Nanobody replacements against tRNA-specific adenosine deaminase 2

The nanobody covers a surface of tRNA-specific adenosine deaminase 2, from Endopterygota, that runs from a largely hydrophobic helical patch to a group of loops with both polar and nonpolar side chains. All structures and binding effects here are computed, and however plausible, none has been measured.

Target sequence: MVDFMKRALELASEALSAQEVPVGCVFTINSEIIAESRNSVNATHNPTRHAEINCIDTVIAHCKNNHIDYKMYFKNVTVYVTVEPCIMCAAALSNLCVKEVIYGCANDRFGGKTVLDISKFYEYNYNLTGNLMANEAMALLKQFYKGTNPNAPEPKTKKEKV

Starting nanobody: QVQLQESGGGLVQAGGSLRLSCAASGSTSNILVMGWYRQAPGKQRELVAAILSDGKTLYANSVKGRFTISRDNAANTVYLQMNSLKPEDTAVYYCNVLIQVGAYDAENYWGQGTQVTVSS

Folding the sequences together gives this model.
Amino acid sequence: MVDFMKRALELASEALSAQEVPVGCVFTINSEIIAESRNSVNATHNPTRHAEINCIDTVIAHCKNNHIDYKMYFKNVTVYVTVEPCIMCAAALSNLCVKEVIYGCANDRFGGKTVLDISKFYEYNYNLTGNLMANEAMALLKQFYKGTNPNAPEPKTKKEKV
Amino acid sequence: QVQLQESGGGLVQAGGSLRLSCAASGSTSNILVMGWYRQAPGKQRELVAAILSDGKTLYANSVKGRFTISRDNAANTVYLQMNSLKPEDTAVYYCNVLIQVGAYDAENYWGQGTQVTVSS
Repeated sequence: MVDFMKRALELASEALSAQEVPVGCVFTINSEIIAESRNSVNATHNPTRHAEINCIDTVIAHCKNNHIDYKMYFKNVTVYVTVEPCIMCAAALSNLCVKEVIYGCANDRFGGKTVLDISKFYEYNYNLTGNLMANEAMALLKQFYKGTNPNAPEPKTKKEKV
Repeated sequence: QVQLQESGGGLVQAGGSLRLSCAASGSTSNILVMGWYRQAPGKQRELVAAILSDGKTLYANSVKGRFTISRDNAANTVYLQMNSLKPEDTAVYYCNVLIQVGAYDAENYWGQGTQVTVSS
């Protein structure tokens, strides 16, 4: 459990060094890592390229190449991710019926539990546990948002009311 | 940067039907959720129905079986078909969309609201 989150945090640190939002993700089956990735939104210019989605694509490709039914395969997956899955990722993980999702810190801007509880839209609900190494995960996010990032979009400007 | 155009409200007798629509335009590259909330006088705003981009829906218990939400992703438009209307459904109905605005950031946008009045 802690070792897999430490690995996800290493991947998040790699994302930080690559000027990406520092989110890392590890998928396991029976305590073995079967996929790992980090956020690649800026490098790919694709807002869907969160760490979880990259891991999902890796597992789907593996299942296709080995003629494995990915729908059955994902039911055994435990997800370790440094930041609460966003609404998009939470929906994808629910559709795949993953066994369990363990996350570091909450996502107050886009979280699939904190901002909109995705579990209310689906009959299947994976086990969801947060606050595993949350301080370490939050520290990476704070470092990213304080630093200058030439690949980052323009800072968000608060809209004034007239 | 996002504009919501609501239509379809009005006055209807109990047992009648109305169809609300809301079209989103502007910076709408990734609309995650579209939905409808309502607020009756002196009450808090409550969720009526919401729909995800994959078509999954959520309804308030008070409207299940009577209201149907749907979405046209190509037109960025959400609809609420309201059947078997009751006086208790009287409220201002607000369109809501949640749009991804950054790698890990999303924002809610709200319509101005449309009045639905159900008379006995």

Numbering is sequential along each chain, not by an antibody scheme. At the start, the binder's CDR2 lies over target Ile118, Phe121 and Tyr122, CDR1 meets target Phe110 and Leu116, and CDR3 reaches target His50 and Arg109. Every replacement is made in the binder's current lead, initially the starting nanobody, and judged against it.

Round 1. Leu32Asp, Leu98Lys and Ala103Asp are made together. Leu32 rests on target Phe110 and Leu98 on target Ile87, while Ala103 touches target Val41 and hydrogen-bonds through its backbone to target His50. Predicted binding is reduced, and the lead stays. In a shifted pose, Asp32 still meets Phe110, Lys98 lies against target Phe110 and Val115, and Asp103 hydrogen-bonds to target Asn39 and His50. Placing charges against nonpolar surface may cost more than the new bonds return, though no replacement is tested separately.

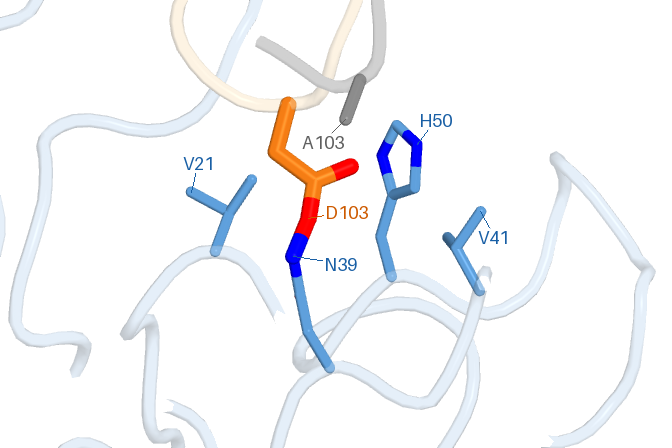
Ala103Asp with target Val21, Asn39, Val41 and His50; in close-ups the old side chain is gray, the new one orange and the target's residues blue. These views use one predicted model apiece and draw its polar contacts as dashes; the text goes by what most predictions agree on, which may be fewer bonds.

Round 2. The replacements are Leu58Ser, Gln100Asn and Ala106Pro. Leu58 contacts target Lys120 and Phe121, Gln100 hydrogen-bonds to the backbone of target Pro47, and Ala106 forms a backbone-to-backbone bond with target Arg109; the latter two also touch target Phe110. The predicted gain is large, and all three carry forward in the new lead. The pose shifts, with Ser58 keeping the same neighbors and Asn100 adding a hydrogen bond to target His50. Pro106 gives up the backbone bond but sits against Arg109 and Phe110, and binder Leu32 gains target Met88. A shorter amide and a stiffer loop may seat CDR3 better, but this round cannot divide the credit.

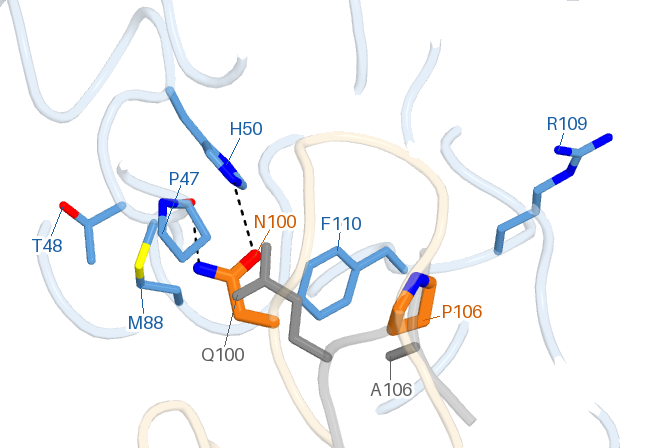
Gln100Asn and Ala106Pro with target Pro47, Thr48, His50, Met88, Arg109 and Phe110.

Round 3. Tyr104Phe removes a hydroxyl. In the lead's pose, Tyr104 lies among target Val83, Asn107, Arg109, Leu141 and Tyr145 and hydrogen-bonds to target Asp108. The variant scores far below the lead and is dropped. It cannot be placed reliably on the target. Since the ring is retained, the hydroxyl appears to matter, probably as the partner of Asp108.

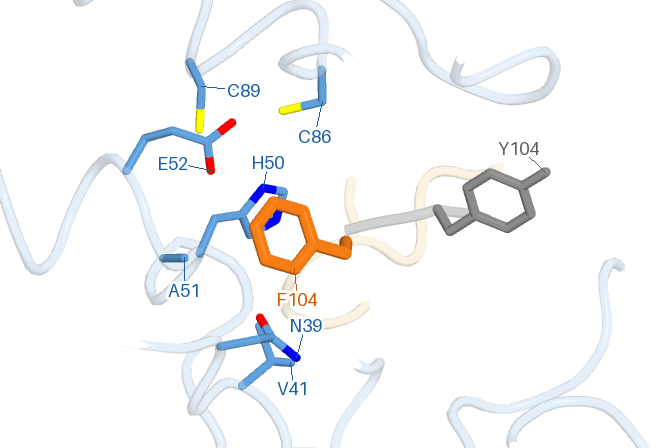
Tyr104Phe, with the variant laid onto the earlier design's pose, near target Asn39, Val41, His50, Glu52 and Cys86.

Round 4. Pro106Phe replaces the residue lying against target Arg109 and Phe110. By the model, this variant is much less likely to bind, and Pro106 stays. No dependable complex emerges. Phenylalanine is bulkier and frees the backbone that proline restrains, and either change could unsettle CDR3.

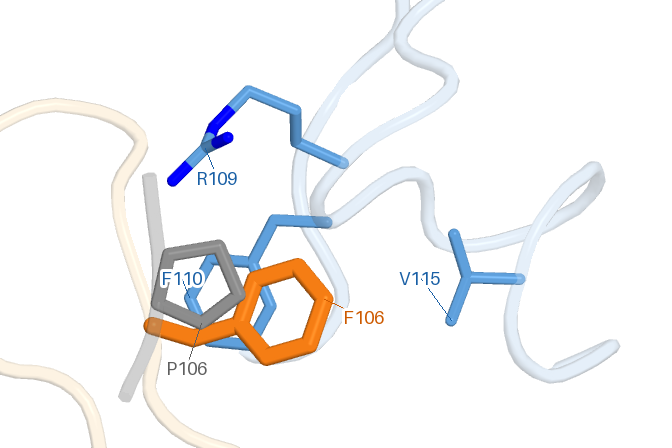
Pro106Phe with target Arg109, Phe110 and Val115.

Round 5. Leu32Ile, Thr57Glu and Gly102Arg come together. Leu32 contacts target Ile87, Met88 and Phe110, Thr57 only grazes target Lys120 and Phe121, and the backbone of Gly102 hydrogen-bonds to target His50. The result is a large predicted loss, so none is kept. The binder's placement becomes uncertain. A long, charged arginine may be hard to house near His50, although either other replacement could be responsible.

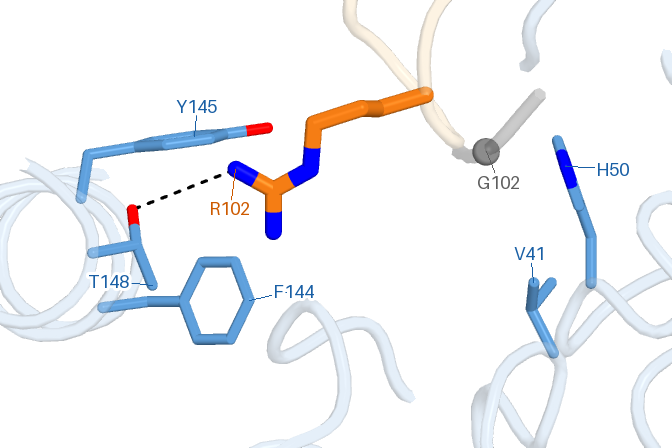
Gly102Arg with target Val41, His50, Phe144, Tyr145 and Thr148.

Round 6. This round combines Leu32Val, Lys56Met and Tyr109Gln. Leu32 sits against target Ile87, Met88 and Phe110, Lys56 lies along target Phe121 and Tyr122, and binder Tyr109 has no lasting contact. Predicted binding is sharply reduced, and the lead is retained. There is no trustworthy pose to inspect. Valine, like isoleucine before it, branches close to the backbone and may fit this nonpolar cluster less well than leucine, but neither is tested alone.

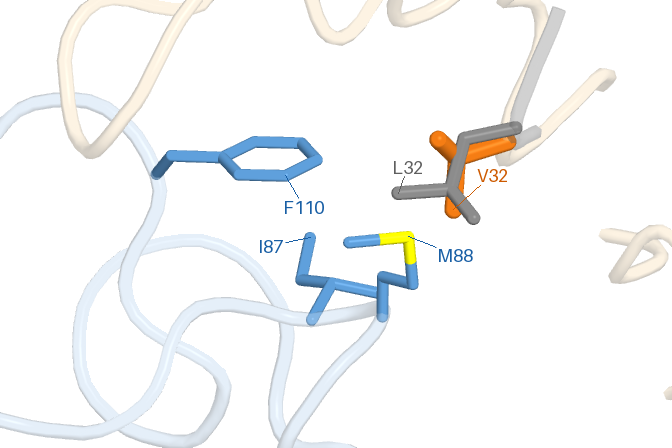
Leu32Val with target Ile87, Met88 and Phe110.

Round 7. Gly102Asn adds a side chain where the backbone hydrogen-bonds to target His50. Predicted binding is improved, and this variant becomes the current lead. Asn102 rests against target Val21, the backbone bond is no longer seen, and binder Asp105 loses its contacts with target Tyr145. A modest side chain may fill space or restrain the loop, but the contacts alone do not explain the gain.

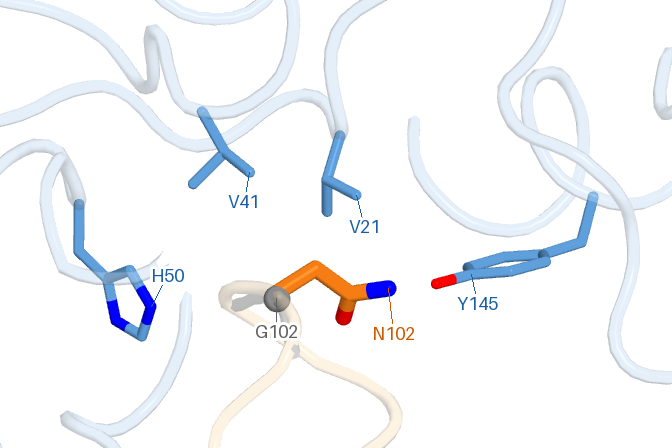
Gly102Asn with target Val21, Val41, His50 and Tyr145.

Round 8. Ser58Gln, Asn100Leu and Asp105Phe are combined. Ser58 touches target Lys120 and Phe121, Asn100 hydrogen-bonds to target His50 and the Pro47 backbone, and Asp105 forms a salt bridge with target Arg109. Together they are expected to hurt badly and are discarded. The model finds no convincing arrangement. Leucine and phenylalanine side chains can supply neither the hydrogen bonds nor the charge pair, a plausible cause of the loss.

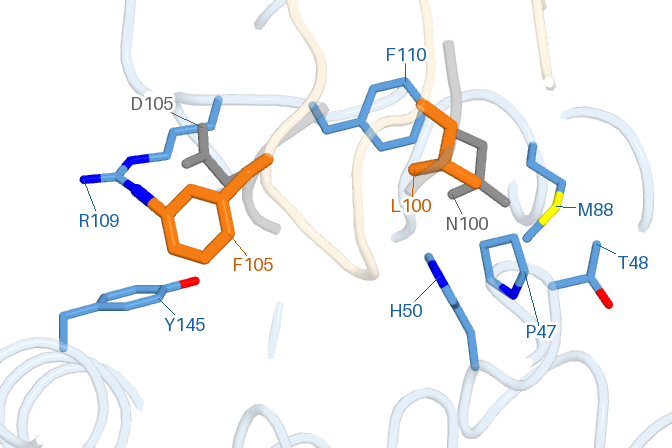
Asn100Leu and Asp105Phe with target Pro47, His50, Met88, Arg109, Phe110 and Tyr145.

Round 9. Next come Leu52Phe, Asn100Gly and Tyr104Phe. Leu52 nestles among target Ile118, Phe121 and Tyr122, Asn100 bonds to target Pro47 and His50, and Tyr104 bonds to target Asp108. The combination scores well below the lead, which stands. Its pose is unresolved. Tyr104Phe already gives a large predicted loss by itself in round 3, so little can be inferred about the other two.

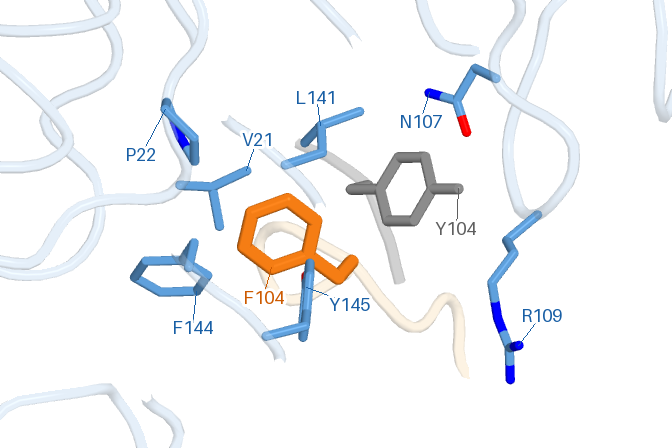
Tyr104Phe, with the variant laid onto the earlier design's pose, near target Val21, Asn107, Arg109, Leu141 and Tyr145.

Round 10. The variant carries Asp54Asn, Asn102Thr and Tyr104Phe. Asp54 hydrogen-bonds to target Tyr122, Asn102 touches target Val21, and Tyr104 bonds to target Asp108. A large predicted loss follows, and the set is dropped. In a shifted pose, Asn54 keeps its bond, while Thr102 makes no consistent contact. Phe104 still lies against target Asn107, Leu141 and Tyr145 but lacks the Asp108 bond. This again suggests that ring contact alone is insufficient, although the other replacements may contribute.

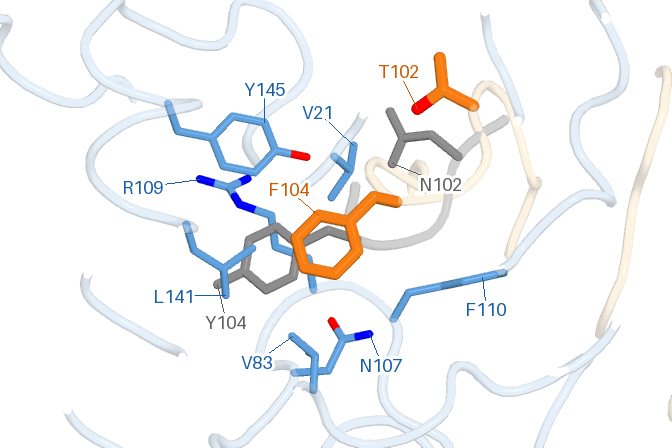
Tyr104Phe and Asn102Thr with target Val21, Val83, Asn107, Arg109, Leu141 and Tyr145.

Round 11. Val33Ile, Leu52Met and Val101Met each enlarge or lengthen a nonpolar side chain. Val33 contacts target Leu116, Leu52 contacts target Ile118, Phe121 and Tyr122, and Val101 brushes target Val41 and Pro47. The model makes binding much less likely, and the lead is kept. Ile33 and Met52 both reach target Ile87, Met52 loses Tyr122, and Met101 remains peripheral. Crowding near Ile87 or the lost aromatic contact may matter, but these small differences do not clearly account for so large a drop.

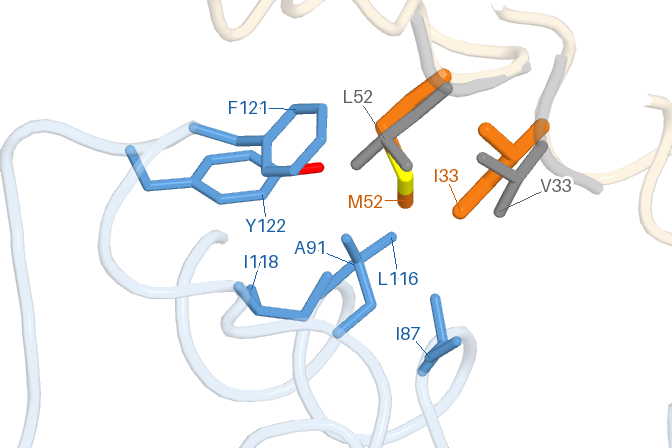
Leu52Met and Val33Ile with target Ile87, Ala91, Leu116, Ile118, Phe121 and Tyr122.

Round 12. Ser58Ile, Val101Phe and Asp105Glu are introduced. Ser58 lies by target Lys120 and Phe121, Val101 skims target Val41 and Pro47, and Asp105 pairs with target Arg109. Predicted binding falls steeply, so nothing carries forward. The complex is too uncertain to read. Glutamate keeps the charge but may overreach the salt bridge, and the added bulk at 58 or 101 could equally be the cause.

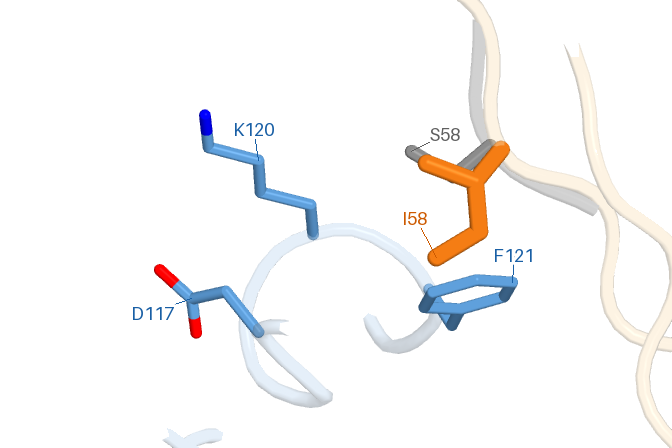
Ser58Ile, with the variant laid onto the earlier design's pose, near target Asp117, Lys120 and Phe121.

Round 13. Asp105Phe is now made alone, at the residue that forms the salt bridge with target Arg109. It is expected to hurt greatly, and Asp105 stays. No well-defined pose results. A ring apparently cannot stand in for the short acidic side chain, and this replacement could by itself account for round 8.

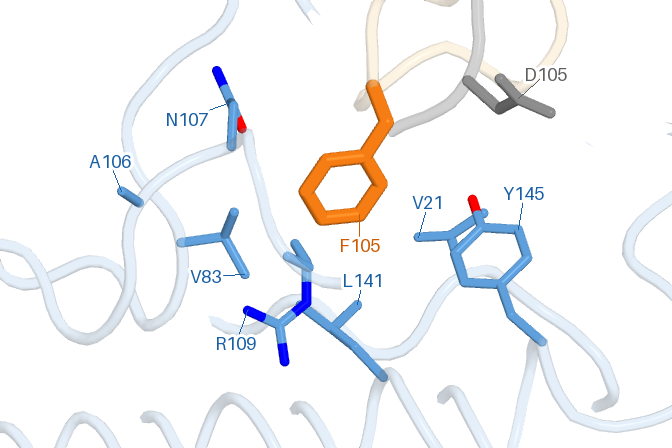
Asp105Phe with target Val21, Val83, Asn107, Arg109, Leu141 and Tyr145.

Round 14. Ala103Phe enlarges a residue that touches target His50 and hydrogen-bonds through its backbone to target Asn107. The variant scores far below the lead and is set aside. Phe103 reaches target Val21, Val23, Asn39 and His50, but the Asn107 bond disappears. Binder Asn100 also loses its bond to His50, and binder Asn102 leaves Val21. The ring seems to win its contacts by displacing its neighbors, which a new bond from binder Asp54 to target Asn95 does not offset.

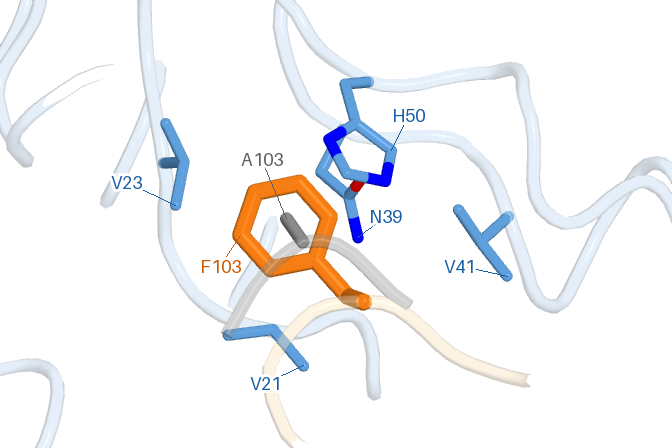
Ala103Phe with target Val21, Val23, Asn39, Val41 and His50.

Round 15. Asn100Gln restores the starting residue. Asn100 bonds to target His50 and the Pro47 backbone and touches target Met88 and Phe110. The predicted loss is large, and asparagine is retained. Gln100 keeps both hydrogen bonds and the Phe110 contact but loses Met88. The contacts say little about the size of the loss, though the extra methylene may strain the fit. The result suggests that Gln100Asn contributes to the gain in round 2.

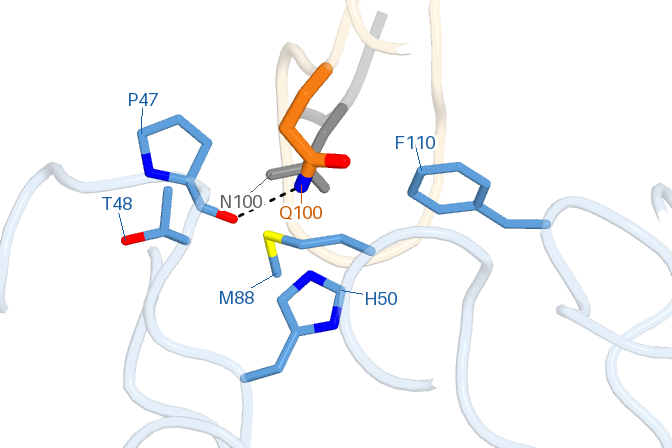
Asn100Gln with target Pro47, Thr48, His50, Met88 and Phe110.

Round 16. Asn100Arg changes the same residue, the hydrogen-bond partner of target Pro47 and His50. Predicted binding is greatly reduced, leaving the lead in place. The model cannot settle on a pose. Arginine can donate hydrogen bonds, but it is long and charged. Taken with the glutamine, leucine and glycine variants, this suggests a site that needs both polarity and a particular length.

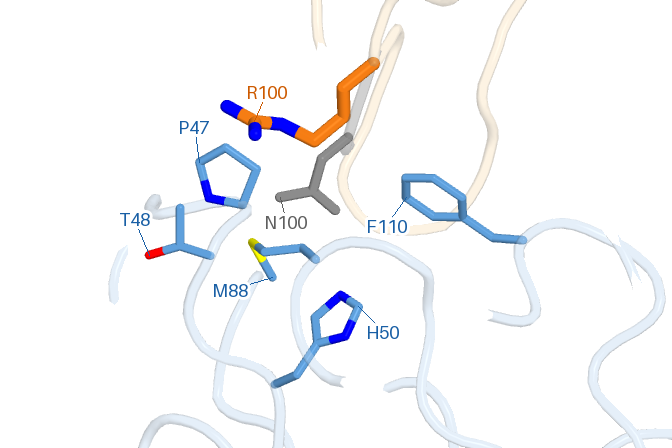
Asn100Arg with target Pro47, Thr48, His50, Met88 and Phe110.

Round 17. Tyr104Gly removes the side chain that bonds to target Asp108 and lies against target Asn107, Arg109, Leu141 and Tyr145. By the model, binding becomes far less likely, and Tyr104 stays. Gly104 only skims target Val41, His50 and Phe110. Binder Leu32 loses target Ile87 and Met88, and binder Asn100 loses its His50 bond. The spread of these losses suggests that the tyrosine anchors the surrounding interface.

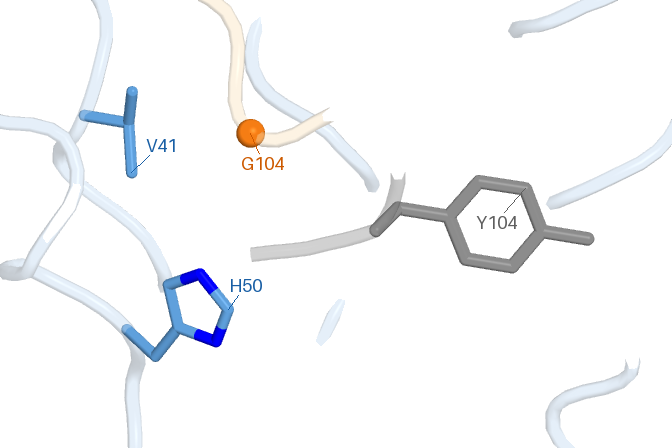
Tyr104Gly, with the old binder laid onto the new pose, near target Val41 and His50.

The best design overall is the lead from round 7, carrying Leu58Ser, Gln100Asn, Gly102Asn and Ala106Pro. Its predicted binding is far above that of the starting nanobody, and its interface is modelled with confidence.

Final nanobody: QVQLQESGGGLVQAGGSLRLSCAASGSTSNILVMGWYRQAPGKQRELVAAILSDGKTSYANSVKGRFTISRDNAANTVYLQMNSLKPEDTAVYYCNVLINVNAYDPENYWGQGTQVTVSS

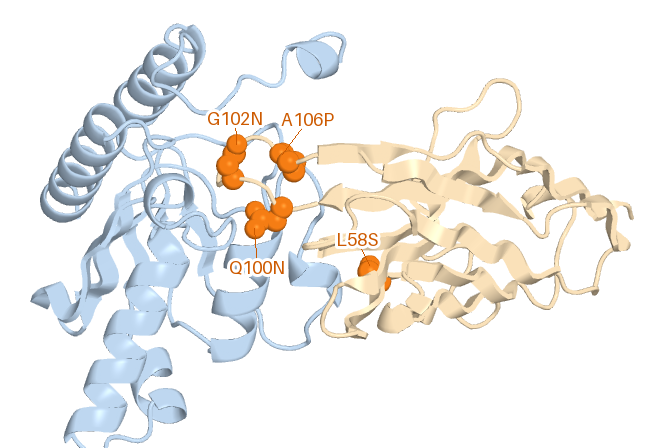
The whole final complex, with the target pale blue, the binder pale orange and the side chains that differ from the start as orange spheres.

Against this target, the predictions favor a closely fitted CDR3, and single replacements give the clearest support. They favor a short, neutral amide at binder position 100 for target Pro47 and His50, asparagine over glycine at 102 beside target Val21, and a small residue at 103. Position 104 calls for tyrosine, with its ring against target Leu141 and Tyr145 and its hydroxyl available to target Asp108. Aspartate at 105 pairs with target Arg109, and proline at 106 rests against target Arg109 and Phe110.

The rest of the modelled interface is largely nonpolar. Binder Leu32 and Leu98 cover the target's Ile87, Met88 and Phe110 cluster, and Val33 meets target Leu116. Binder Ala50, Leu52, Lys56 and Ser58 surround target Phe121, with Asp54 bonded to target Tyr122. These preferences are less certain, because such positions change only in combinations or not at all.

The predictions argue against longer side chains at 100, phenylalanine at 103, 105 or 106, and loss of the hydroxyl at 104, and more tentatively against charges at 32 and 98. Extra contacts do not by themselves improve predicted binding, and even a conservative replacement in CDR3 can reduce it sharply.